# Design review: a helical minibinder against phosphoribosyl-ATP pyrophosphatase

The target is phosphoribosyl-ATP pyrophosphatase.

Target sequence: MDYLQELWEVILNRVKNPREGSYTSKIAMKGKGYAARKVGEEAVEVIVAALEEGKDSLVYEAADLIYHLMVLLAISGVSWEEVVKELESRARHRGGGSAGSGG

Starting binder sequence: PPSALFRLLANHAGMRLGRAARRGDVSELLARWERLLGRLDGPEADAARRAFVAYREDPDDDPRDRRRAERALNVMERYF

Predicted starting complex, target first:
Amino acid sequence: MDYLQELWEVILNRVKNPREGSYTSKIAMKGKGYAARKVGEEAVEVIVAALEEGKDSLVYEAADLIYHLMVLLAISGVSWEEVVKELESRARHRGGGSAGSGG
Amino acid sequence: PPSALFRLLANHAGMRLGRAARRGDVSELLARWERLLGRLDGPEADAARRAFVAYREDPDDDPRDRRRAERALNVMERYF
């Protein structure tokens, strides 16, 4: 059971079927530019947490970044599965060509 | 000479301080931030100050902004 896939499905649903009181729906309603800004802001929080060497803080900020990235993907019409397939392709292509890029 | 990471953190701290200023007193953090901005060239420091001003008007309200700004400043002071 893959929790990241479950999270993705919830996020996608909130983007496609907005709900009152949903933070995800609120980001989606504000649009892609706002969602992209949130990703950038949380990425810097990951950098700060890592350089502070606080493990709990780094875990918190990394989870926050992954969440906001998924929101941006959903707004952009790109699925989490496509990202995972790209990473899997890179592992396989470390020993071969870049079939995914060539296509 | 300041790195790209130092500039990124300066802008980030400016954004966080801009919003945090709406919630309470940030004068000590601003003094630290301005000293760090002194290590940037004029246009880079101006960009960071514009981020501060813009985020004073930003509709987001994040109670963590003050602490996040302080953490960014701590990193800047430690690593640069």
């Amino acid at each position: 059971m893959d929790y990241l896939q479950e999270l993705w499905e919830v996020i996608l649903n909130r983007v496609k079927n907005p709900r009152e009181g949903s933070y995800t729906s609120k980001i989606a309603m504000k649009g892609k530019g706002y969602a992209a800004r949130k990703v950038g802001e949380e990425a810097v929080e990951v950098i700060v947490a890592a350089l502070e060497e606080g493990k709990d803080s780094l875990v918190y900020e990394a989870a926050d970044l992954i969440y906001h990235l998924m929101v941006l993907l959903a707004i952009s019409g790109v699925s989490w599965e496509e990202v995972v397939k790209e990473l899997e392709s890179r592992a396989r292509h470390r020993g071969g060509g870049s079939a995914g890029s060539g296509g | 000479p300041p790195s790209a990471l130092f500039r990124l953190l300066a802008n980030h701290a400016g954004m966080r301080l801009g919003r945090a200023a709406r919630r309470g007193d940030v004068s000590e953090l601003l003094a630290r931030w301005e000293r760090l901005l002194g290590r940037l060239d004029g246009p880079e420091a101006d960009a960071a100050r514009r981020a501060f001003v813009a985020y004073r008007e930003d509709p987001d309200d994040d109670p963590r902004d003050r602490r996040r700004a302080e953490r960014a400043l701590n990193v800047m002071e430690r690593y640069f």

Nothing here was tested at the bench: the structures, and the effects reported for each change, all come from a structure prediction model.

## 1. L9M

Should the binder carry L9M, its affinity for the target is predicted to fall. L9, on the binder's helix 1, only grazes the target's V44 and V48. M9 makes fuller contact with V44, but the salt bridge between the binder's R68 and the target's E42 disappears. Losing that charge pair may cost more than the extra greasy contact returns. The starting design remains the baseline.

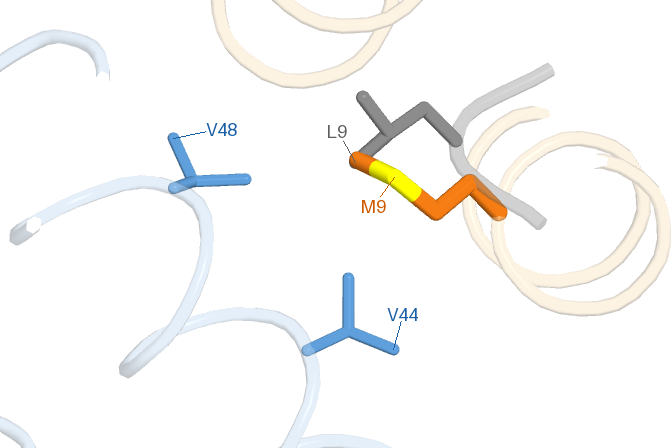
L9M beside the target's V44 and V48, with the old side chain in gray, the new one in orange and the target's residues in blue. Only one of the repeated predictions is pictured each time, with dashes for its possible hydrogen bonds; only those that persist from model to model count as bonds in the text.

## 2. A72I

A72I is predicted to be strongly unfavorable for binding. A72 sits on helix 4 and lightly touches the target's V48. I72 does little more, brushing E45 and V48, while the binder's R19 drifts near the target's K38, a like charge. The bulkier side chain may simply be too large for this spot, though the contacts alone don't account for so large a drop. A72 stays.

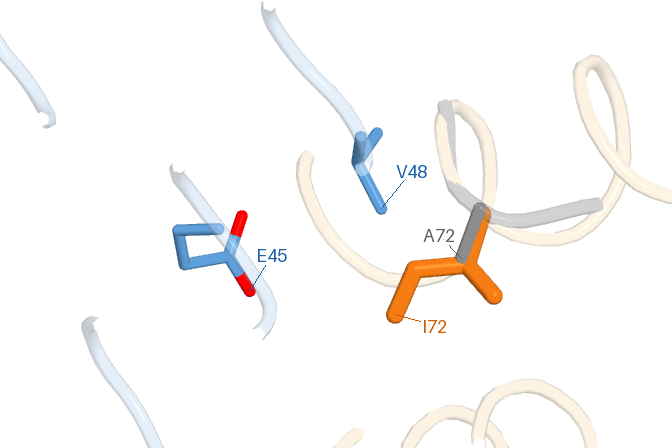
A72I on helix 4, with the target's E45 and V48.

## 3. L8R/R16H/D60F

According to the structural model, L8R/R16H/D60F sharply decreases binding to the target. In the baseline, L8 (helix 1) rests against the target's V44, R16 (helix 1) forms a salt bridge with E45, and D60 (loop) pairs with K30 and R37 while hydrogen bonding to Y34. The mutant has no reliably modelled position, so its new contacts can't be read. One likely problem is that F60 has no negative charge to offer K30 and R37, but the three substitutions aren't separated. None is kept.

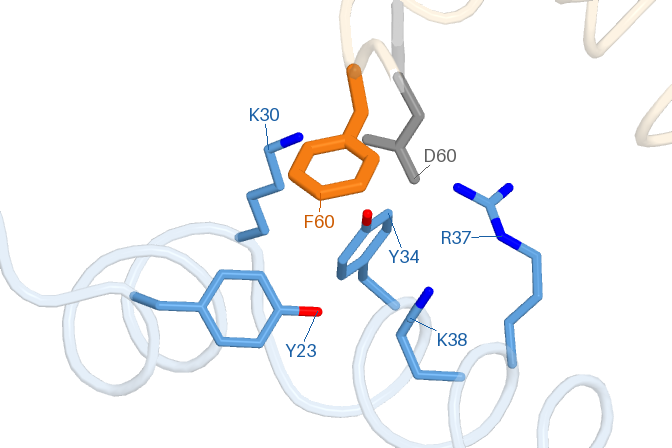
D60F in the binder's loop, with the target's Y23, K30, Y34, R37 and K38.

## 4. L8F/R64K/Y79E

Consider L8F/R64K/Y79E, which is predicted to worsen binding severely. F8 loses the steady contact that L8 has with the target's V44. On helix 4, K64 gains a hydrogen bond to Y60, where R64 only skims Y60 and D64. At the end of that helix, Y79 lies on L51 and hydrogen bonds to its backbone; E79 keeps only a faint touch. Replacing an aromatic ring with a charged group beside a leucine plausibly hurts, but the shares of blame are unknown. The baseline is unchanged.

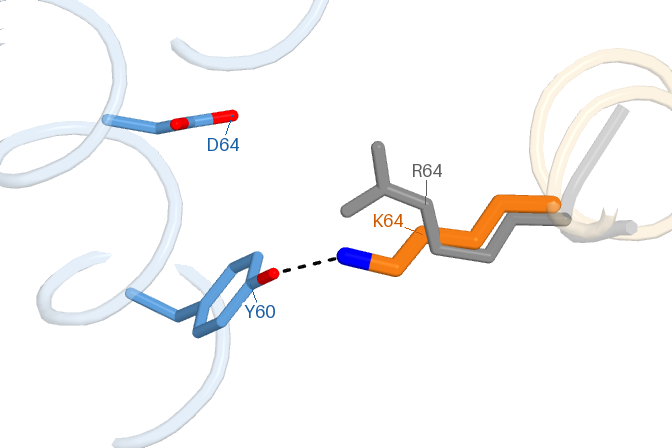
R64K on helix 4, with the target's Y60 and D64.

## 5. R16K

With the starting design as the baseline, R16K raises predicted affinity for the target. R16, on helix 1, forms a salt bridge with the target's E45; K16 forms one with E41 instead. The positive charge is kept and still finds an acidic partner, which fits this part of the target. Why lysine should beat arginine here, the contacts don't say. K16 is carried forward into the new baseline.

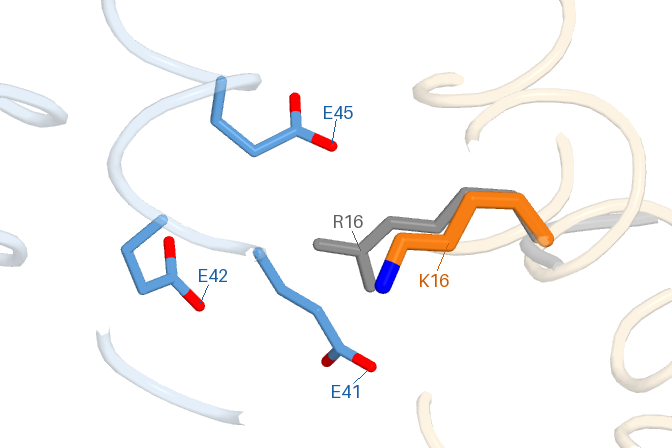
R16K on helix 1, with the target's E41, E42 and E45.

## 6. K16Q

Should the binder carry K16Q, its affinity for the target is expected to fall. K16's salt bridge with the target's E41 is gone, and Q16 makes only slight contact with E45. The binder's R19 picks up a salt bridge with E41, apparently without making up the difference. Glutamine is polar but uncharged, so it can't pair with these acids as lysine does. K16 stays.

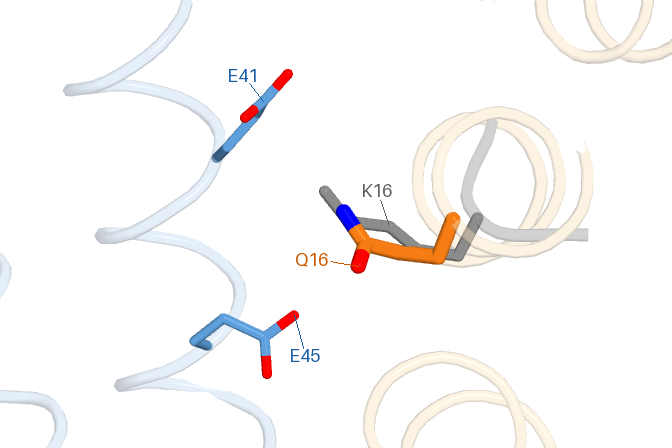
K16Q on helix 1, with the target's E41 and E45.

## 7. L9M/R68E/R78L

L9M/R68E/R78L is predicted to be highly unfavorable for binding. The baseline's R68, on helix 4, forms salt bridges with four target acids: E42, E45, E61 and D64. L9 and R78 contribute only light contacts, the latter with L51 and E52. The mutant's pose is too uncertain to show what replaces them. E68 would set a negative charge among four others, and repulsion is the likeliest trouble, though the trio was tried only together. The baseline stands.

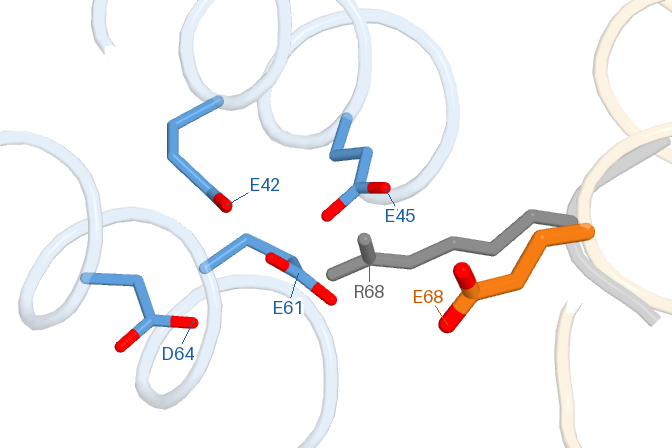
R68E on helix 4, with the target's E42, E45, E61 and D64.

## 8. R71F

According to the structural model, R71F greatly decreases binding to the target. R71, on helix 4, lightly touches the target's V48, E52, S57 and E61. F71 presses against E52 and E53 instead. Elsewhere, the binder's M15 gains contact with E41, but L8 comes away from V44 and D60 from the ring of Y34. An uncharged aromatic ring is probably a poor match for a pair of glutamates. R71 is retained.

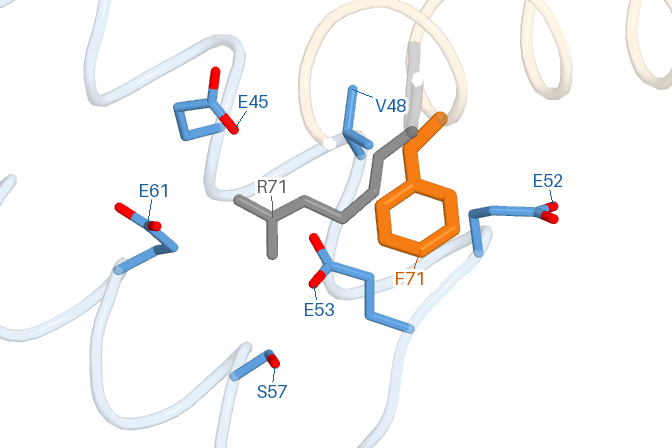
R71F on helix 4, with the target's E45, V48, E52, E53, S57 and E61.

## 9. R68K

Consider R68K, which is predicted to worsen binding. R68's salt bridges with the target's E42, E45, E61 and D64 all vanish; K68 still lies against E45 but forms no salt bridge. The charge is unchanged, so it seems that arginine's larger, multi-pronged head group is what lets one residue serve several acids. R68 stays in the baseline.

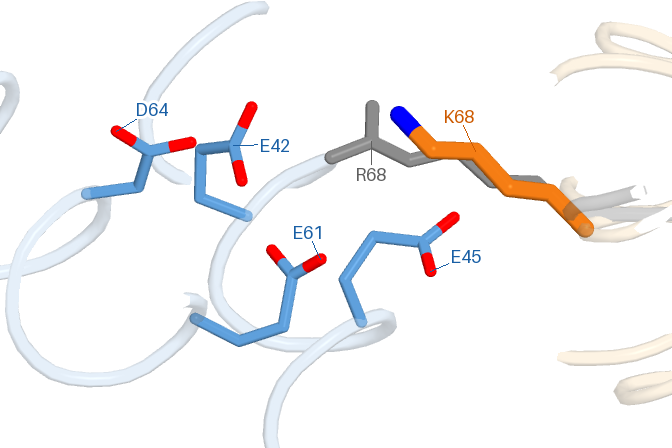
R68K on helix 4, with the target's E42, E45, E61 and D64.

## 10. L9G/H12Y/V75R

With the R16K design as the baseline, L9G/H12Y/V75R lowers predicted affinity for the target by a wide margin. H12, on helix 1, touches the target's E41, V44 and E45 and hydrogen bonds to E45. V75, on helix 4, nestles against V48, L51 and E52, while L9 makes only light contact. The model can't place the mutant with confidence. R75 would bring a charge to a largely greasy patch, one plausible fault among three untested singly. All three are dropped.

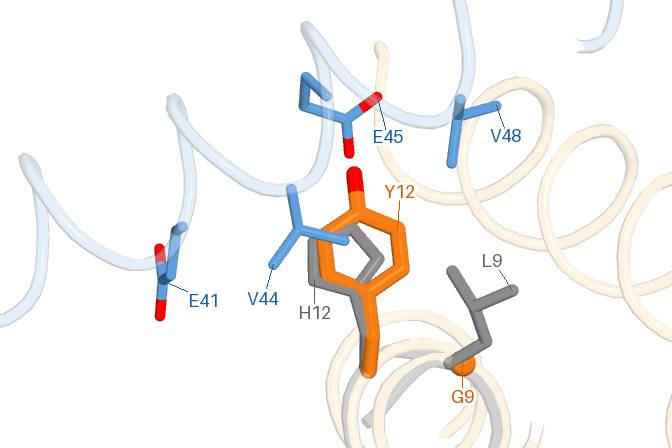
H12Y and L9G, laid onto the earlier design's pose, with the target's E41, V44, E45 and V48.

## 11. R68S/R71A/V75E

Should the binder carry R68S/R71A/V75E, its affinity for the target is predicted to fall steeply. All three sit on helix 4. S68 keeps one hydrogen bond to the target's E45 in place of four salt bridges, A71 rests on E53, and E75 touches L51 but brings a like charge near E52. K16 now pairs with E45, yet Y79 loses L51 and R64 loses its hydrogen bond to Y60. Removing two positive charges and adding a negative one probably suits this acidic surface badly. The baseline holds.

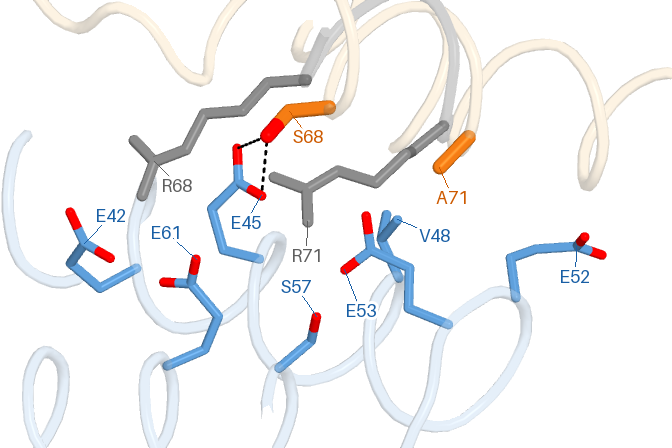
R68S and R71A on helix 4, with the target's E42, E45, V48, E52, E53, S57 and E61.

## 12. L5V/D60N/V75A

L5V/D60N/V75A is predicted to be very unfavorable for binding. N60 keeps a hydrogen bond to the target's K30 and contact with Y34, but D60's salt bridges with K30 and R37 are gone. A75 touches only L51, where V75 also reaches V48 and E52. V5, on helix 1, still brushes I47 but no longer L51. The lost charge and the trimmed side chains could each contribute; this mutant can't rank them. None is adopted.

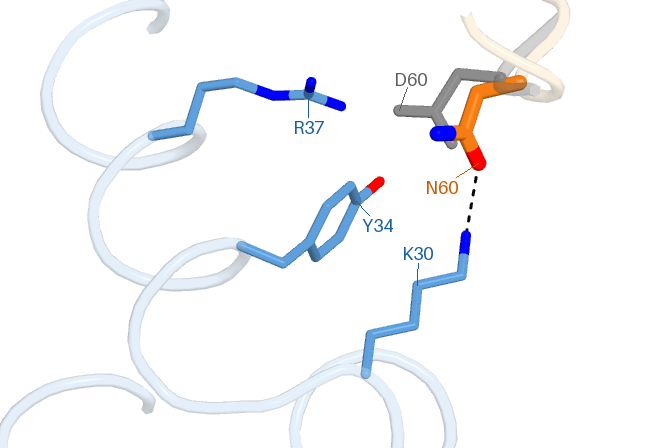
D60N in the binder's loop, with the target's K30, Y34 and R37.

## 13. A72Y

According to the structural model, A72Y markedly decreases binding to the target. Y72 actually gains contact with the target's V44, E45 and V48, plus a hydrogen bond to E45. In exchange, the binder's H12 loses its hold on E45 and K16 loses its salt bridge with E41. The large ring seems to displace its neighbors, so its own contacts come at their expense. A72 remains.

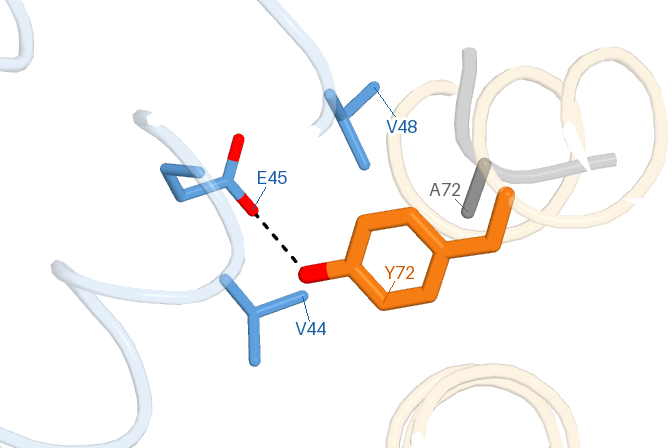
A72Y on helix 4, with the target's V44, E45 and V48.

## 14. L5V/L9Y/D58W

Consider L5V/L9Y/D58W, which is predicted to worsen binding drastically. L5 and L9 touch the target only lightly, near I47 and L51 and near V44 and V48. D58, in the loop, forms a salt bridge with R37. No trustworthy arrangement emerges for the mutant. W58 can't supply the negative charge that R37 pairs with, a probable cost, but the substitutions aren't isolated. The baseline is kept.

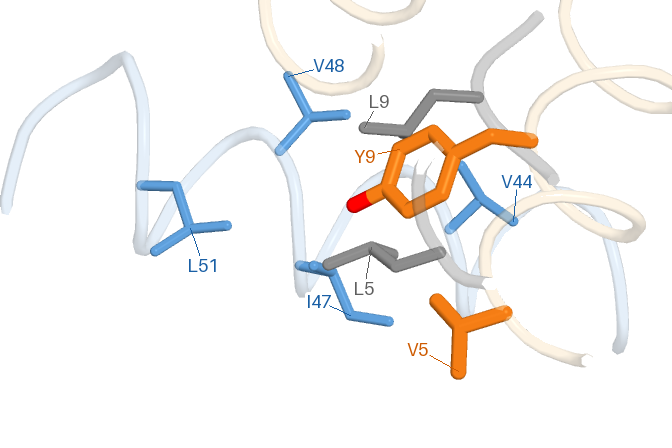
L9Y and L5V on helix 1, with the target's V44, I47, V48 and L51.

## 15. M15K/N74R/R78N

With the R16K design as the baseline, M15K/N74R/R78N raises predicted affinity for the target. On helix 4, N74 only skims the target's E52, whereas R74 forms a salt bridge with it. K15 (helix 1) and N78 (helix 4) make no steady contact. H12 loses touch with E41, and Y79 loses its hydrogen bond to the backbone of L51. The new charge pair is the most visible gain, but the trio was only tried together. All three join K16 in the new baseline.

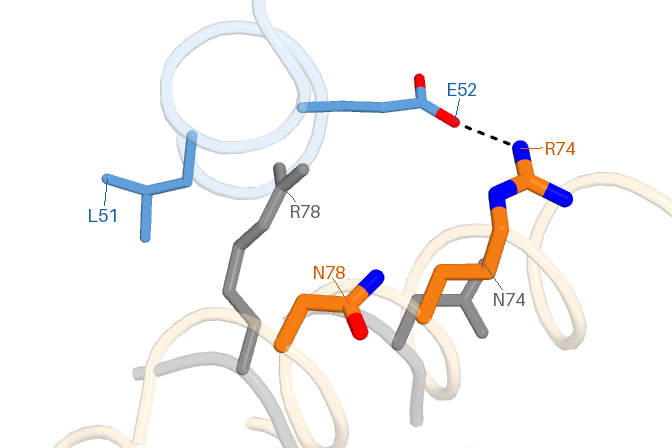
N74R and R78N on helix 4, with the target's L51 and E52.

## 16. L9Y/R19K/Y79L

Should the binder carry L9Y/R19K/Y79L, its affinity for the target is predicted to fall heavily. L9 grazes the target's V44 and V48, R19 (helix 1) sits near R37, a like charge, and Y79 lies on L51. The mutant isn't modelled with enough certainty to compare contacts. Y9 may be too bulky beside the two valines, but that is only a guess within a trio. The baseline doesn't move.

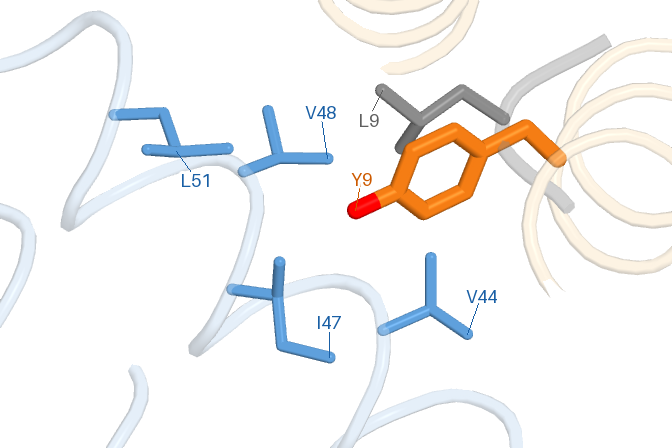
L9Y on helix 1, with the target's V44, I47, V48 and L51.

## 17. R71E

R71E is predicted to be extremely unfavorable for binding. In the current baseline, R71 forms a salt bridge with the target's E52 and a hydrogen bond to S57. E71 instead faces E52 and E53 with the same charge. The binder's K16 loses its salt bridge with E41, and R64 and R68 lose theirs with D64. Repulsion between acids is the simplest explanation. R71 stays.

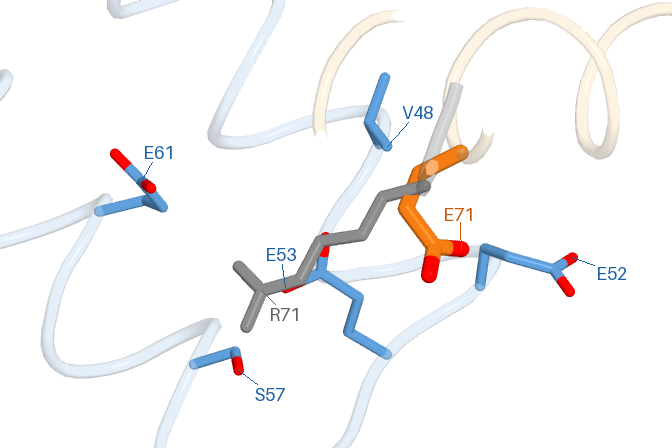
R71E on helix 4, with the target's V48, E52, E53, S57 and E61.

## 18. D58Y/A72I/Y79W

According to the structural model, D58Y/A72I/Y79W severely decreases binding to the target. D58's salt bridge with the target's R37 and Y79's contact with L51 are both at stake, and the new pose is too unsure to show what survives. A72I was just as damaging alone in the starting design, so it may well contribute here. None is carried forward.

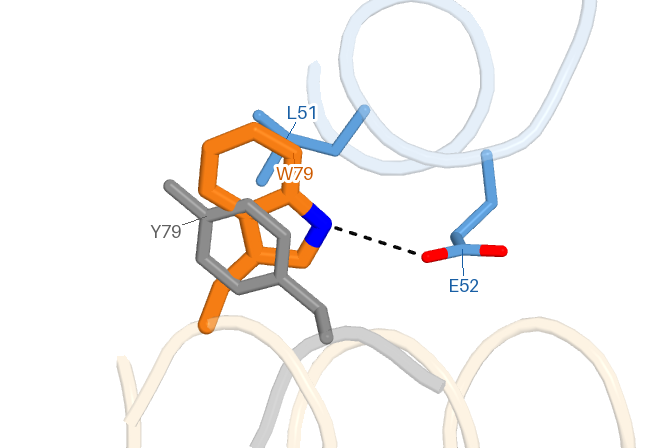
Y79W near the end of helix 4, with the target's L51 and E52.

## The design that stands

The best predicted design is the mutant from trial 15, which differs from the start by M15K, R16K, N74R and R78N.

Final binder sequence: PPSALFRLLANHAGKKLGRAARRGDVSELLARWERLLGRLDGPEADAARRAFVAYREDPDDDPRDRRRAERALRVMENYF

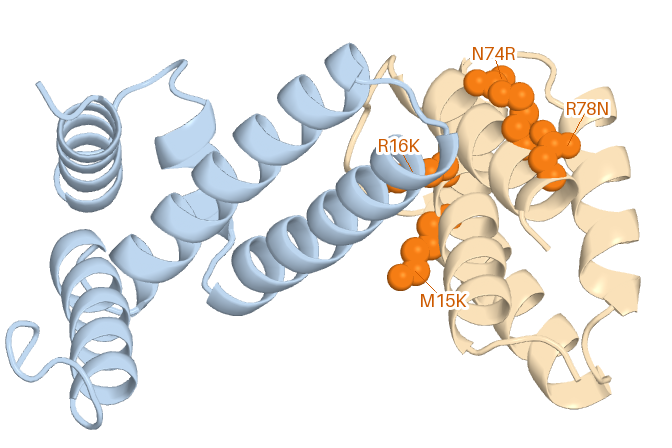
The whole final complex, with the target in pale blue, the binder in pale orange, and the side chains that differ from the start as orange spheres.

## What this target wants from a binder

The predictions favor a binder that meets the target's acidic helices with positive charge. Arginine is favored at 68, where even lysine is predicted to be weaker, and at 71, where phenylalanine and glutamate each fail alone. Lysine is favored at 16, ahead of arginine and glutamine. R74 looks useful through E52, although it arrived with two other substitutions.

The loop needs the opposite charge: D58 and D60 face the target's basic K30 and R37. Every replacement tried there was in a losing mutant, but never alone. Y55, which contacts R37 and E41, was never varied.

Between these charges, L8 and V75 cover V44, V48 and L51, and their replacements appear only in losing combinations. The same holds for Y79 against L51. Position 9 favors leucine over methionine, and position 72 favors alanine, since isoleucine and tyrosine are each predicted to be costly there.

The things to avoid are acids on helix 4 facing the target's glutamates, bulk at 72, and judging a substitution by its own new contacts while its neighbors lose theirs.